Shaping a nanobody against a phosphatase

Let's begin with the surface the binder covers. It combines strand residues with accessible backbone, polar loops and a partly hydrophobic helix face. It belongs to our target, 2,3-diketo-5-methylthio-1-phosphopentane phosphatase from the Cyanobacteriota/Melainabacteria group.

Here is the target: MRKKIVVSDFDGTITKKDTLSKFLEDYADPRWLDIENDWRDGKFGSQECLTRQFALVPNLNPQMIDEFLDTVEIDKGFIPFANKAKENNVPVVILSDGLDYFINKILDKHNLDYINVITNHAYFNEYGKFIIEFPNDSSKCTNDAGTCKCKVVNNLKKLYETLYYVGDGASDFCVSKHPDVLFAKSGLAQYCKNNAINFIEYKTYDQLIDEVF

And here is the starting binder, a nanobody: QVQLQESGGGLVQAGGSLRLSCATSTHNLKNYDSAWFRQAPGKEREFVAVLRAVGDITDYANSVKNRFTISRDNAKNTVYLQMNSLKPEDTAVYYCAADQPEYDLTDPSEVDNWGQGTQVTVSS

Predicted structure:
């Protein structure tokens, strides 16, 4: 059995802000917020929400996304953490409700493309249309997010002695009791306090180095 | 769903070898669990081998252990099944599947979409 694995949320955990929300704020017709509110009210799941929100981006194309990605900031402490994990043969895995199209490009810019990414799939088809595919049946998991974080974490725990999870928000609530060690900030930290769930609070990713290594 | 293309099947004598390929142009297979299954005439689809994305962990059905090897070439975005010491009982249509670790790819019922597969025929 392998010793350690680190599973991490991406948006708001590795990136400083929610990447997809920021993209939509910058590029979509403001009606994208009405779609998000309807989603929060339970009118449809995350796949329909994202699909309809991205349809509100006029002339969506690869160059537009590339220009946006130049503005995305990551937690600078993640780079030394990831390097330390690589040196120790500890896998770091990104587990996200987001889109691989965005996440992979951000990782490439920081020479982190070796990191495994478990997320939803997006691409431009042969006609230049942006396609979002959700690989998972969300009926078995919270908020129809496509990728079920609970099931992934539970399956990975079978393969490793110690699973560390790093998160920040509501997408991580269902996972909060499953990891061997939970690092939480922001809304996830508050959720854990309110539900008497053990966690280690953090602000920046480099603070995790001494806890894991 | 990952759209995959199987290839490399054919007719081979017992004791021979074949290498099957499983590829896609749409997904980076390093981020997905990949598995091979097979279906012999009159039988249900059965698990053959799995390669898990995280940690490159492999597992095999008992019937193929030490004879078959699953691997991935990231540069070619291709998963392989190297089949050695082939037996007539290995005759089947072989299918590959890839999906996120949320699914148990050792269980054929967890596969939503099947390709056409590639026929392997082992003559005695």
């Amino acid at each position: 059995m392998r010793k350690k694995i680190v599973v991490s949320d991406f948006d708001g955990t590795i990136t400083k802000k929610d990447t997809l929300s920021k993209f939509l704020e910058d590029y979509a017709d403001p009606r994208w917020l009405d779609i998000e509110n309807d989603w929060r009210d339970g009118k449809f799941g995350s796949q329909e929400c994202l699909t309809r929100q991205f349809a509100l981006v006029p002339n969506l194309n690869p160059q537009m996304i590339d220009e946006f990605l130049d503005t995305v900031e990551i937690d600078k402490g993640f780079i030394p953490f990831a390097n330390k994990a690589k040196e120790n043969n500890v896998p770091v895995v990104i587990l996200s409700d987001g889109l691989d199209y965005f996440i992979n490009k951000i990782l490439d810019k920081h020479n982190l493309d070796y990191i495994n990414v478990i997320t939803n799939h997006a691409y431009f088809n042969e006609y230049g249309k942006f396609i979002i595919e959700f690989p998972n049946d969300s009926s078995k998991c919270t908020n129809d997010a496509g990728t079920c974080k609970c099931k992934v974490v539970n399956n990975l725990k079978k393969l490793y002695e110690t699973l560390y999870y790093v998160g920040d928000g509501a997408s991580d609530f269902c996972v909060s009791k499953h990891p061997d060690v939970l690092f939480a900030k922001s809304g996830l930290a508050q959720y854990c306090k309110n539900n008497a769930i053990n966690f280690i609070e953090y602000k920046t990713y480099d603070q995790l180095i001494d806890e894991v290594f | 769903q990952v759209q995959l293309q199987e290839s490399g099947g054919g007719l081979v004598q017992a004791g021979g070898s074949l290498r099957l390929s499983c590829a896609t142009s749409t997904h980076n297979l390093k981020n997905y669990d990949s598995a091979w299954f097979r279906q012999a005439p009159g039988k249900e689809r059965e698990f053959v081998a799995v390669l898990r994305a995280v940690g490159d962990i492999t597992d095999y059905a008992n019937s193929v252990k030490n004879r078959f090897t699953i691997s991935r070439d990231n540069a070619k975005n291709t998963v392989y099944l190297q089949m050695n010491s082939l037996k007539p009982e290995d005759t089947a249509v072989y299918y590959c599947a890839a999906d996120q670790p949320e699914y148990d790819l050792t269980d054929p019922s967890e596969v939503d979409n099947w390709g056409q597969g590639t026929q392997v025929t082992v003559s005695s």

Every structure here is modelled, and every verdict on binding is a prediction from those models, with nothing measured. Numbering runs sequentially along each chain, without an antibody scheme.

At the start, the binder's CDR1 hydrogen bonds along target residues D113 to V117. CDR2 rests on a hydrophobic patch around target V93, L156 and L159, and CDR3 reaches between target N136 and the helix carrying K151 and N155. All substitutions are in the binder, each made on the best design so far.

We start with E102->G in CDR3. According to the prediction, it makes the binder better at holding the target. The glutamate hydrogen bonds to target N136 and the backbone of C148 and lies against K151, whereas glycine only grazes the helix. Meanwhile, binder Y32 settles against target P135, and binder D99 takes up a hydrogen bond to target N136. My inference is that removing the side chain lets its neighbours seat better. We carry G102 forward.

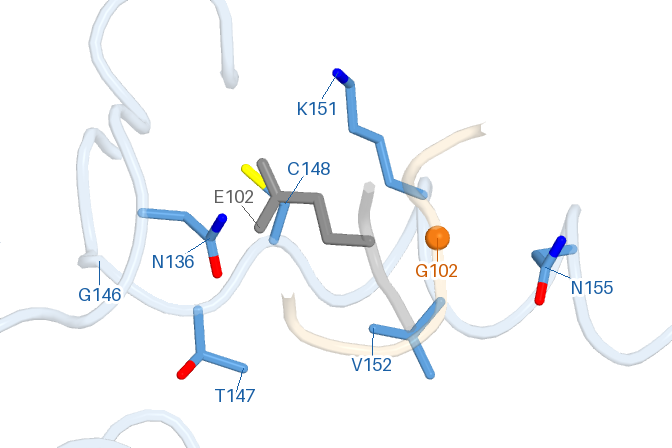
E102->G is shown near target N136, C148, K151 and N155, with the old side chain gray, the new one orange and target residues blue. These views use one predicted model apiece and draw its polar contacts as dashes; the text counts only contacts that most of the models share.

Now compare H27->K + N31->S + D99->S with the best design so far: the mutant is predicted to bind far more weakly. Binder position 27 leaves target H121, and position 99 leaves target N136. Serine 31 in CDR1 still bonds to the backbone of target V117, but lacks asparagine's hydrogen bond to target N116 and its packing on both residues. The serines may simply fall short of their partners, though we cannot apportion the loss.

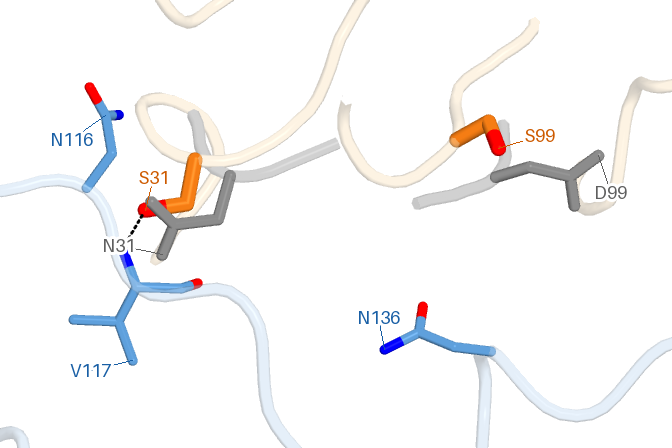
N31->S and D99->S are shown with target N116, V117 and N136.

Once Y103->F is in the sequence, affinity is expected to stay about the same. This CDR3 ring still leans on target N136, but it gives up contact with target K151 and the hydrogen bond to the backbone of target D137. The tyrosine hydroxyl apparently adds little, perhaps because water serves as a partner just as well. We keep the tyrosine.

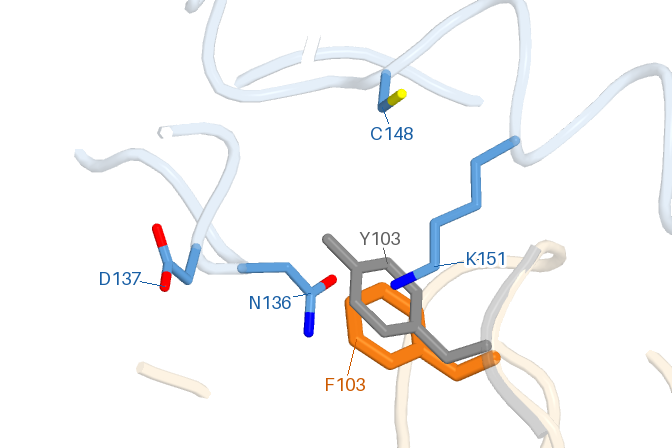
Y103->F is shown with target N136, D137 and K151.

The prediction for A53->I + D112->E is a far poorer hold on the target. In CDR2, isoleucine presses against target N116, which alanine only brushes, and binder N31 loses its own packing there. In CDR3, the longer glutamate trades hydrogen bonds to target N136 and the D137 backbone for a salt bridge with target K140, while approaching the negative charge of D137. Crowding, repulsion or both could be responsible.

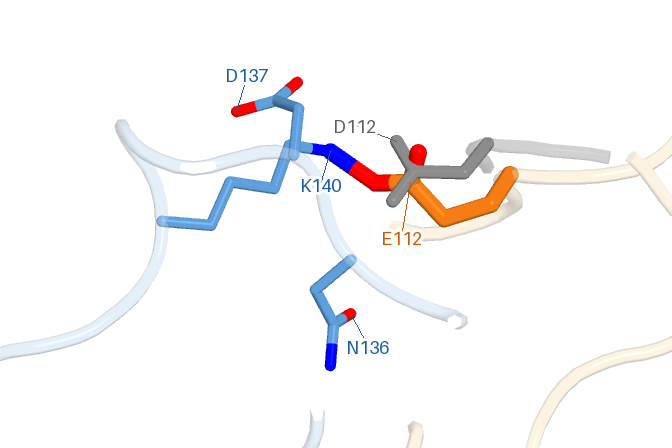
D112->E is shown with target N136, D137 and K140.

Set N31->T + I57->P against the best design so far, and the computed binding is far weaker. Beforehand, binder N31 bonds to target N116 and V117, and binder I57 in CDR2 rests on target R2 and L159. The mutant cannot be placed reliably, so we have no new contacts to read. Threonine branches close to the backbone and proline restricts it, so either might disturb its loop.

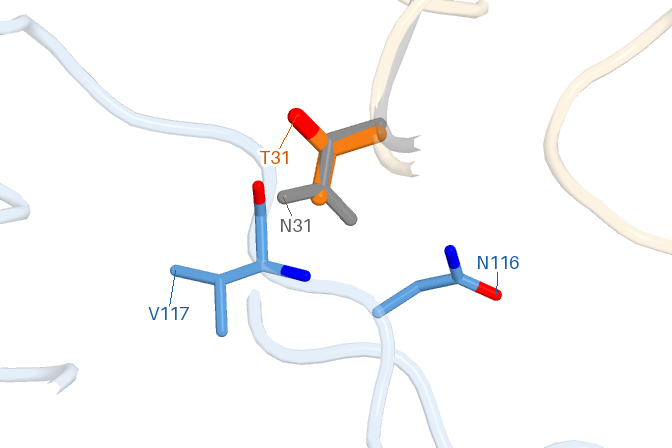
N31->T is laid onto the earlier design's pose, beside target N116 and V117.

With K30->Y + G102->D in place, predicted affinity is much lower. In CDR1, lysine's hydrogen bond to the backbone of target D113 gives way to a tyrosine that bonds to the backbone of target Y114 and lies against Y114 and N116. Aspartate 102 recovers much of the original glutamate's arrangement, including the bond to target N136, while binder Y32 and D99 lose their contacts with target P135 and N136. That echoes our first mutant in reverse, although the tyrosine may share the blame.

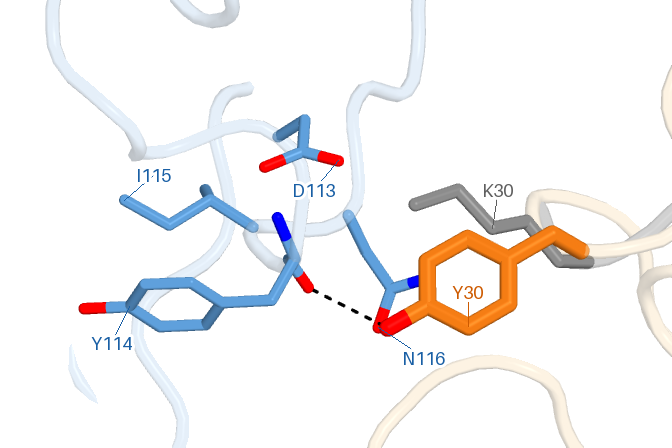
K30->Y is shown with target D113, Y114, I115 and N116.

According to the model, V54->L + G55->P + Y103->L leaves the binder much worse at holding the target. Leucine 54 keeps valine's contacts with target V93 and L156 and adds N116 and Y160. Proline 55 sits against target R2 and Y160, where glycine hardly reaches. But binder I57 comes off target L159, and leucine 103 loses the tyrosine's hold around target N136. A bulkier, stiffer CDR2 may shift the whole binder, though no single substitution is isolated.

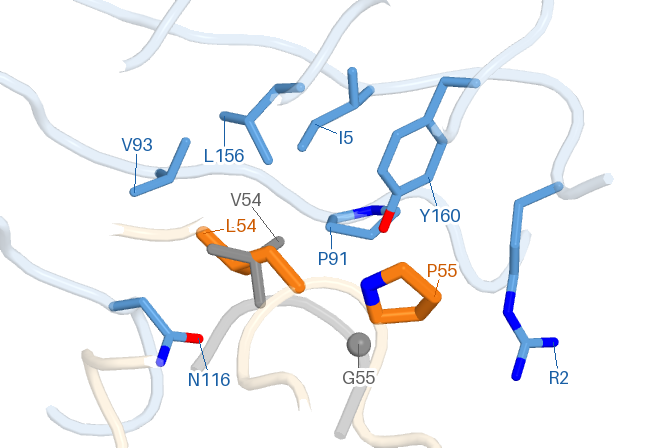
V54->L and G55->P are shown with target R2, V93, N116, L156 and Y160.

Take N31->M versus the best design so far: it is predicted to bind far more weakly. Asparagine's amide bonds to target N116 and the backbone of V117, while methionine merely skims target V117 and I118. Next door, binder K30 loses its backbone bond to target N116. Here we have a lone substitution, and it suggests that this site needs a compact amide. The mutants containing serine and threonine fit that reading.

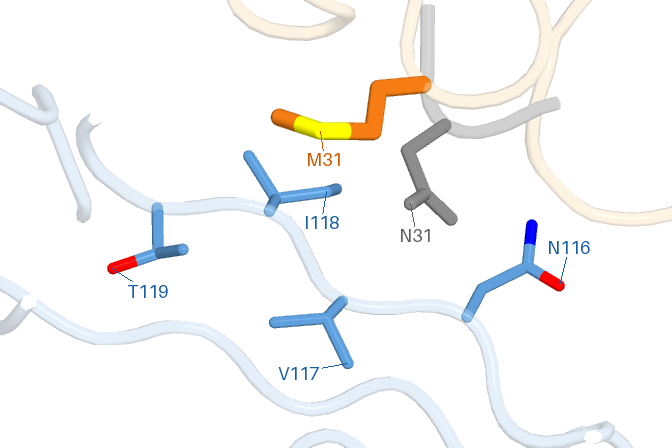
N31->M is shown with target N116, V117 and I118.

Put A53->R into CDR2, and expected affinity drops sharply. Alanine sits just within reach of target N116, and the arginine mutant yields no trustworthy placement. Contacts therefore cannot explain the result. A shortage of room would fit both this mutant and the earlier one containing isoleucine.

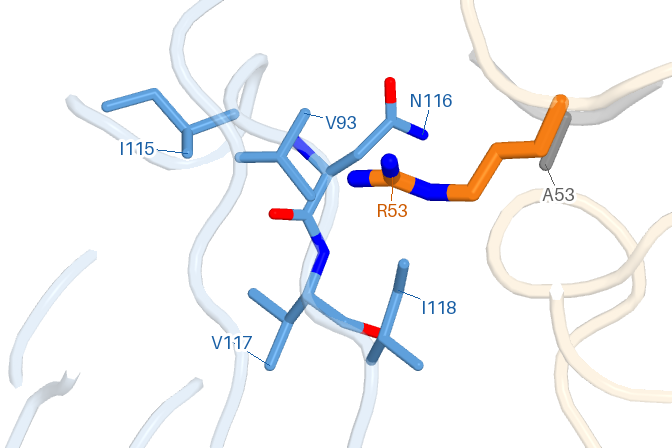
A53->R is laid onto the earlier design's pose, near target V93, N116 and I118.

The model says K30->R + D33->Q, both in CDR1, greatly weakens the binder's hold. Arginine keeps the positive charge, but bonds to the backbone of target Y114 and I115 instead of D113. Glutamine loses aspartate's faint contact with target N155. Farther off, binder T26 and D99 release target H121 and N136. These modest shifts do not clearly account for so large a drop.

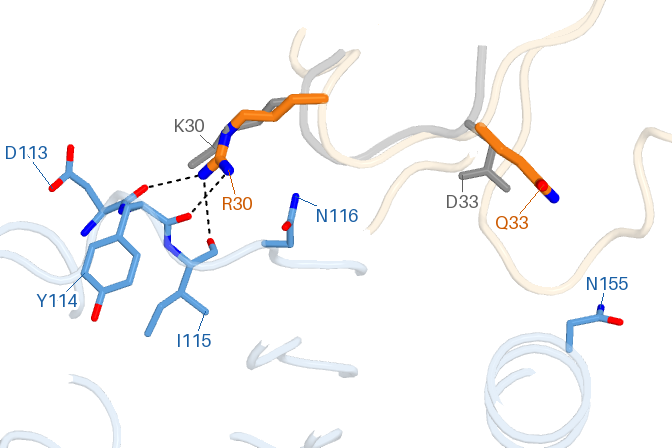
K30->R and D33->Q are shown with target D113, Y114, I115 and N155.

So, V54->W + D99->T versus the best design so far: the mutant binds far more weakly in the prediction. Binder V54 nestles against target V93 and L156, and binder D99 bonds to target N136, but the mutant's position is too uncertain to tell what replaces those contacts. Tryptophan may be too large for valine's niche, though threonine could also contribute.

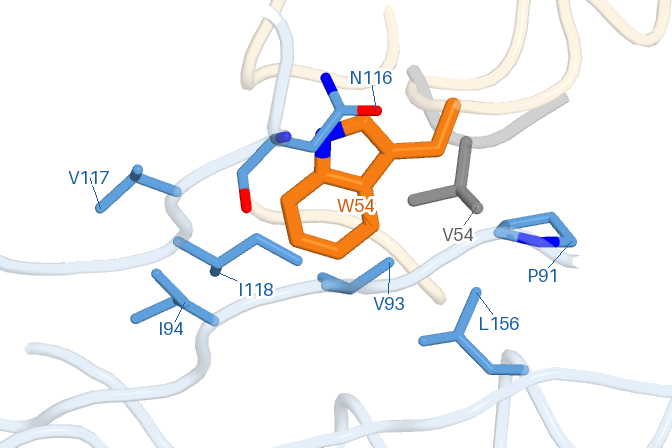
V54->W is laid onto the earlier design's pose, near target P91, V93, N116 and L156.

Once G102->Y + Y103->S is in the sequence, computed affinity is lower. The aromatic ring effectively moves back a position, where it bonds to the backbone of target P135 and contacts target K140, K151 and V152. Serine 103 retains almost no contact. Once again, a larger residue at 102 coincides with binder Y32 and D99 leaving target P135 and N136, which suggests competition for that loop.

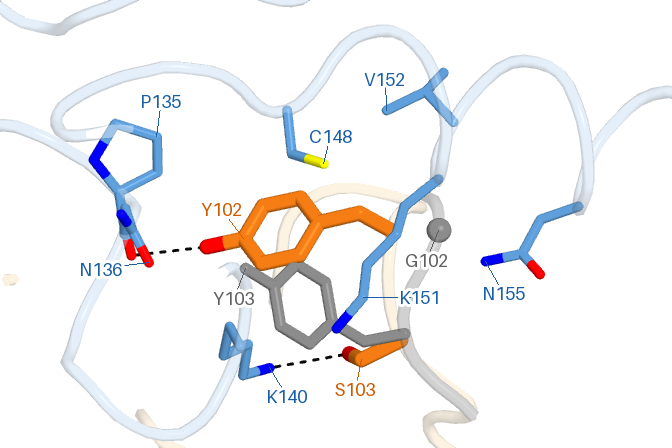
G102->Y and Y103->S are shown with target P135, N136, K140, K151 and V152.

According to the prediction, G55->E + D112->S improves the binder's hold. Where glycine just brushes target Y160, the CDR2 glutamate hydrogen bonds to it and lies against both Y160 and P91. Serine 112 gives up aspartate's bonds to target N136 and D137, and binder I57 and D99 let go of target L159 and N136. The new CDR2 contacts may outweigh those losses, or removing an acid near target D137 may help. We carry both substitutions forward.

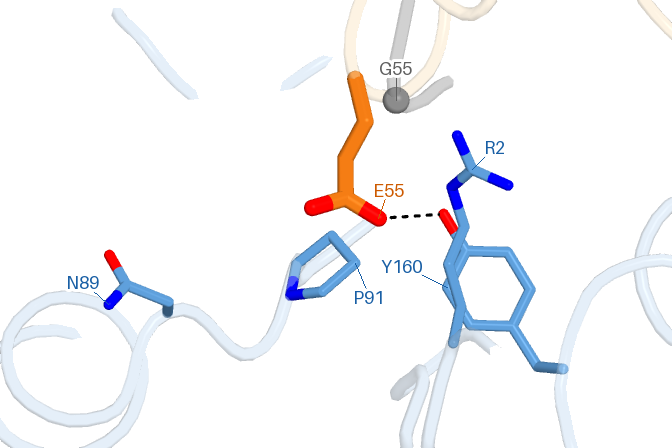
G55->E is shown with target R2, P91 and Y160.

Compare H27->L + P101->I + Y103->K with the best design so far: the mutant is predicted to bind more tightly. In CDR1, leucine trades histidine's contact with target H121 for the nonpolar ring of P135. In CDR3, isoleucine stays on target I118 as proline does, while lysine leaves target N136 and scarcely reaches the helix. Binder Y32 now bonds to N136 instead, and binder Q100 moves from target I118 to V152. Better hydrophobic matching may explain the gain, but the three share the credit, and all are kept.

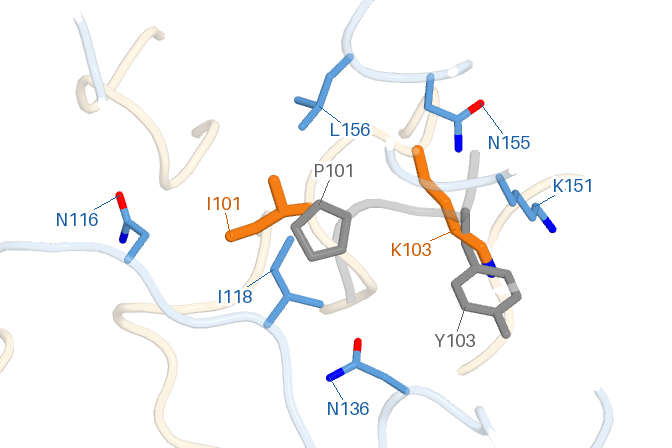
P101->I and Y103->K are shown with target I118, N136, K151 and N155.

With Y32->F + G102->A in the sequence, expected affinity is essentially unchanged. Phenylalanine in CDR1 rests against target P135 and N136 but cannot make tyrosine's hydrogen bond, and binder Q100 also loses its bond to N136. Alanine meets target N155 and L156 more fully than glycine, and binder I101 gains target V152 and L156. The added packing may offset the lost bonds. We keep neither substitution.

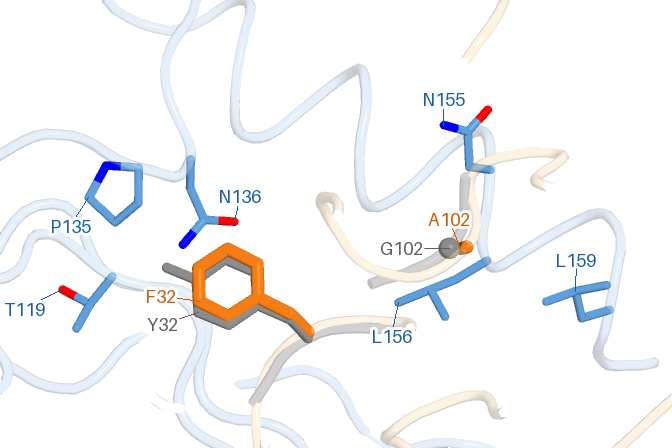
Y32->F and G102->A are shown with target P135, N136, N155 and L156.

The best design overall therefore carries H27->L + G55->E + P101->I + E102->G + Y103->K + D112->S. It is predicted to bind far better than the start, and its interface is modelled with confidence.

Here is its sequence: QVQLQESGGGLVQAGGSLRLSCATSTLNLKNYDSAWFRQAPGKEREFVAVLRAVEDITDYANSVKNRFTISRDNAKNTVYLQMNSLKPEDTAVYYCAADQIGKDLTDPSEVSNWGQGTQVTVSS

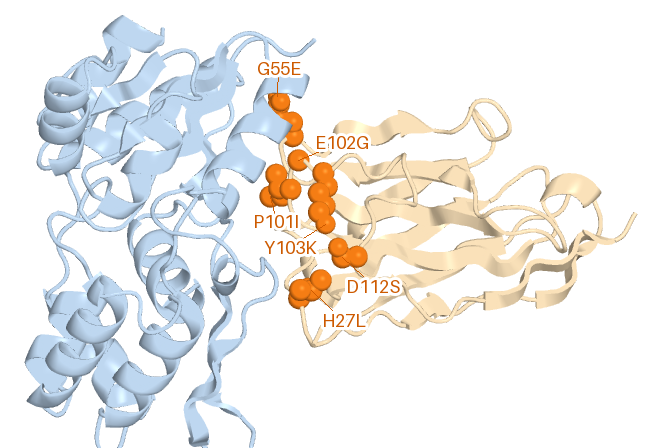
The whole final complex shows the target in pale blue and the binder in pale orange, with side chains that differ from the start as orange spheres.

So what does this target want? In the binder's CDR1, the predictions favor the compact amide of N31 against target N116 and V117, with K30 bonding to the neighbouring backbone, and L27 and an aromatic ring at 32 covering target P135. In CDR2, they favor a small alanine at 53, valine at 54 on the hydrophobic patch, and glutamate at 55, which in the final model bonds to target Y160 and forms a salt bridge with target R2. Binder R52 and I57 add packing on target L159 and R2. In CDR3, they favor Q100 bonding to target N136, a hydrophobic residue at 101 on target I118, and glycine or perhaps alanine at 102, while the hydroxyl at 103 looks dispensable.

The predictions argue most directly against methionine at binder position 31, arginine at 53 and glutamate at 102. From combined substitutions, and so less certainly, they also discourage extra bulk at 53, 54 and 102, replacing K30, proline in CDR2 and a longer acid at 112 near target D137.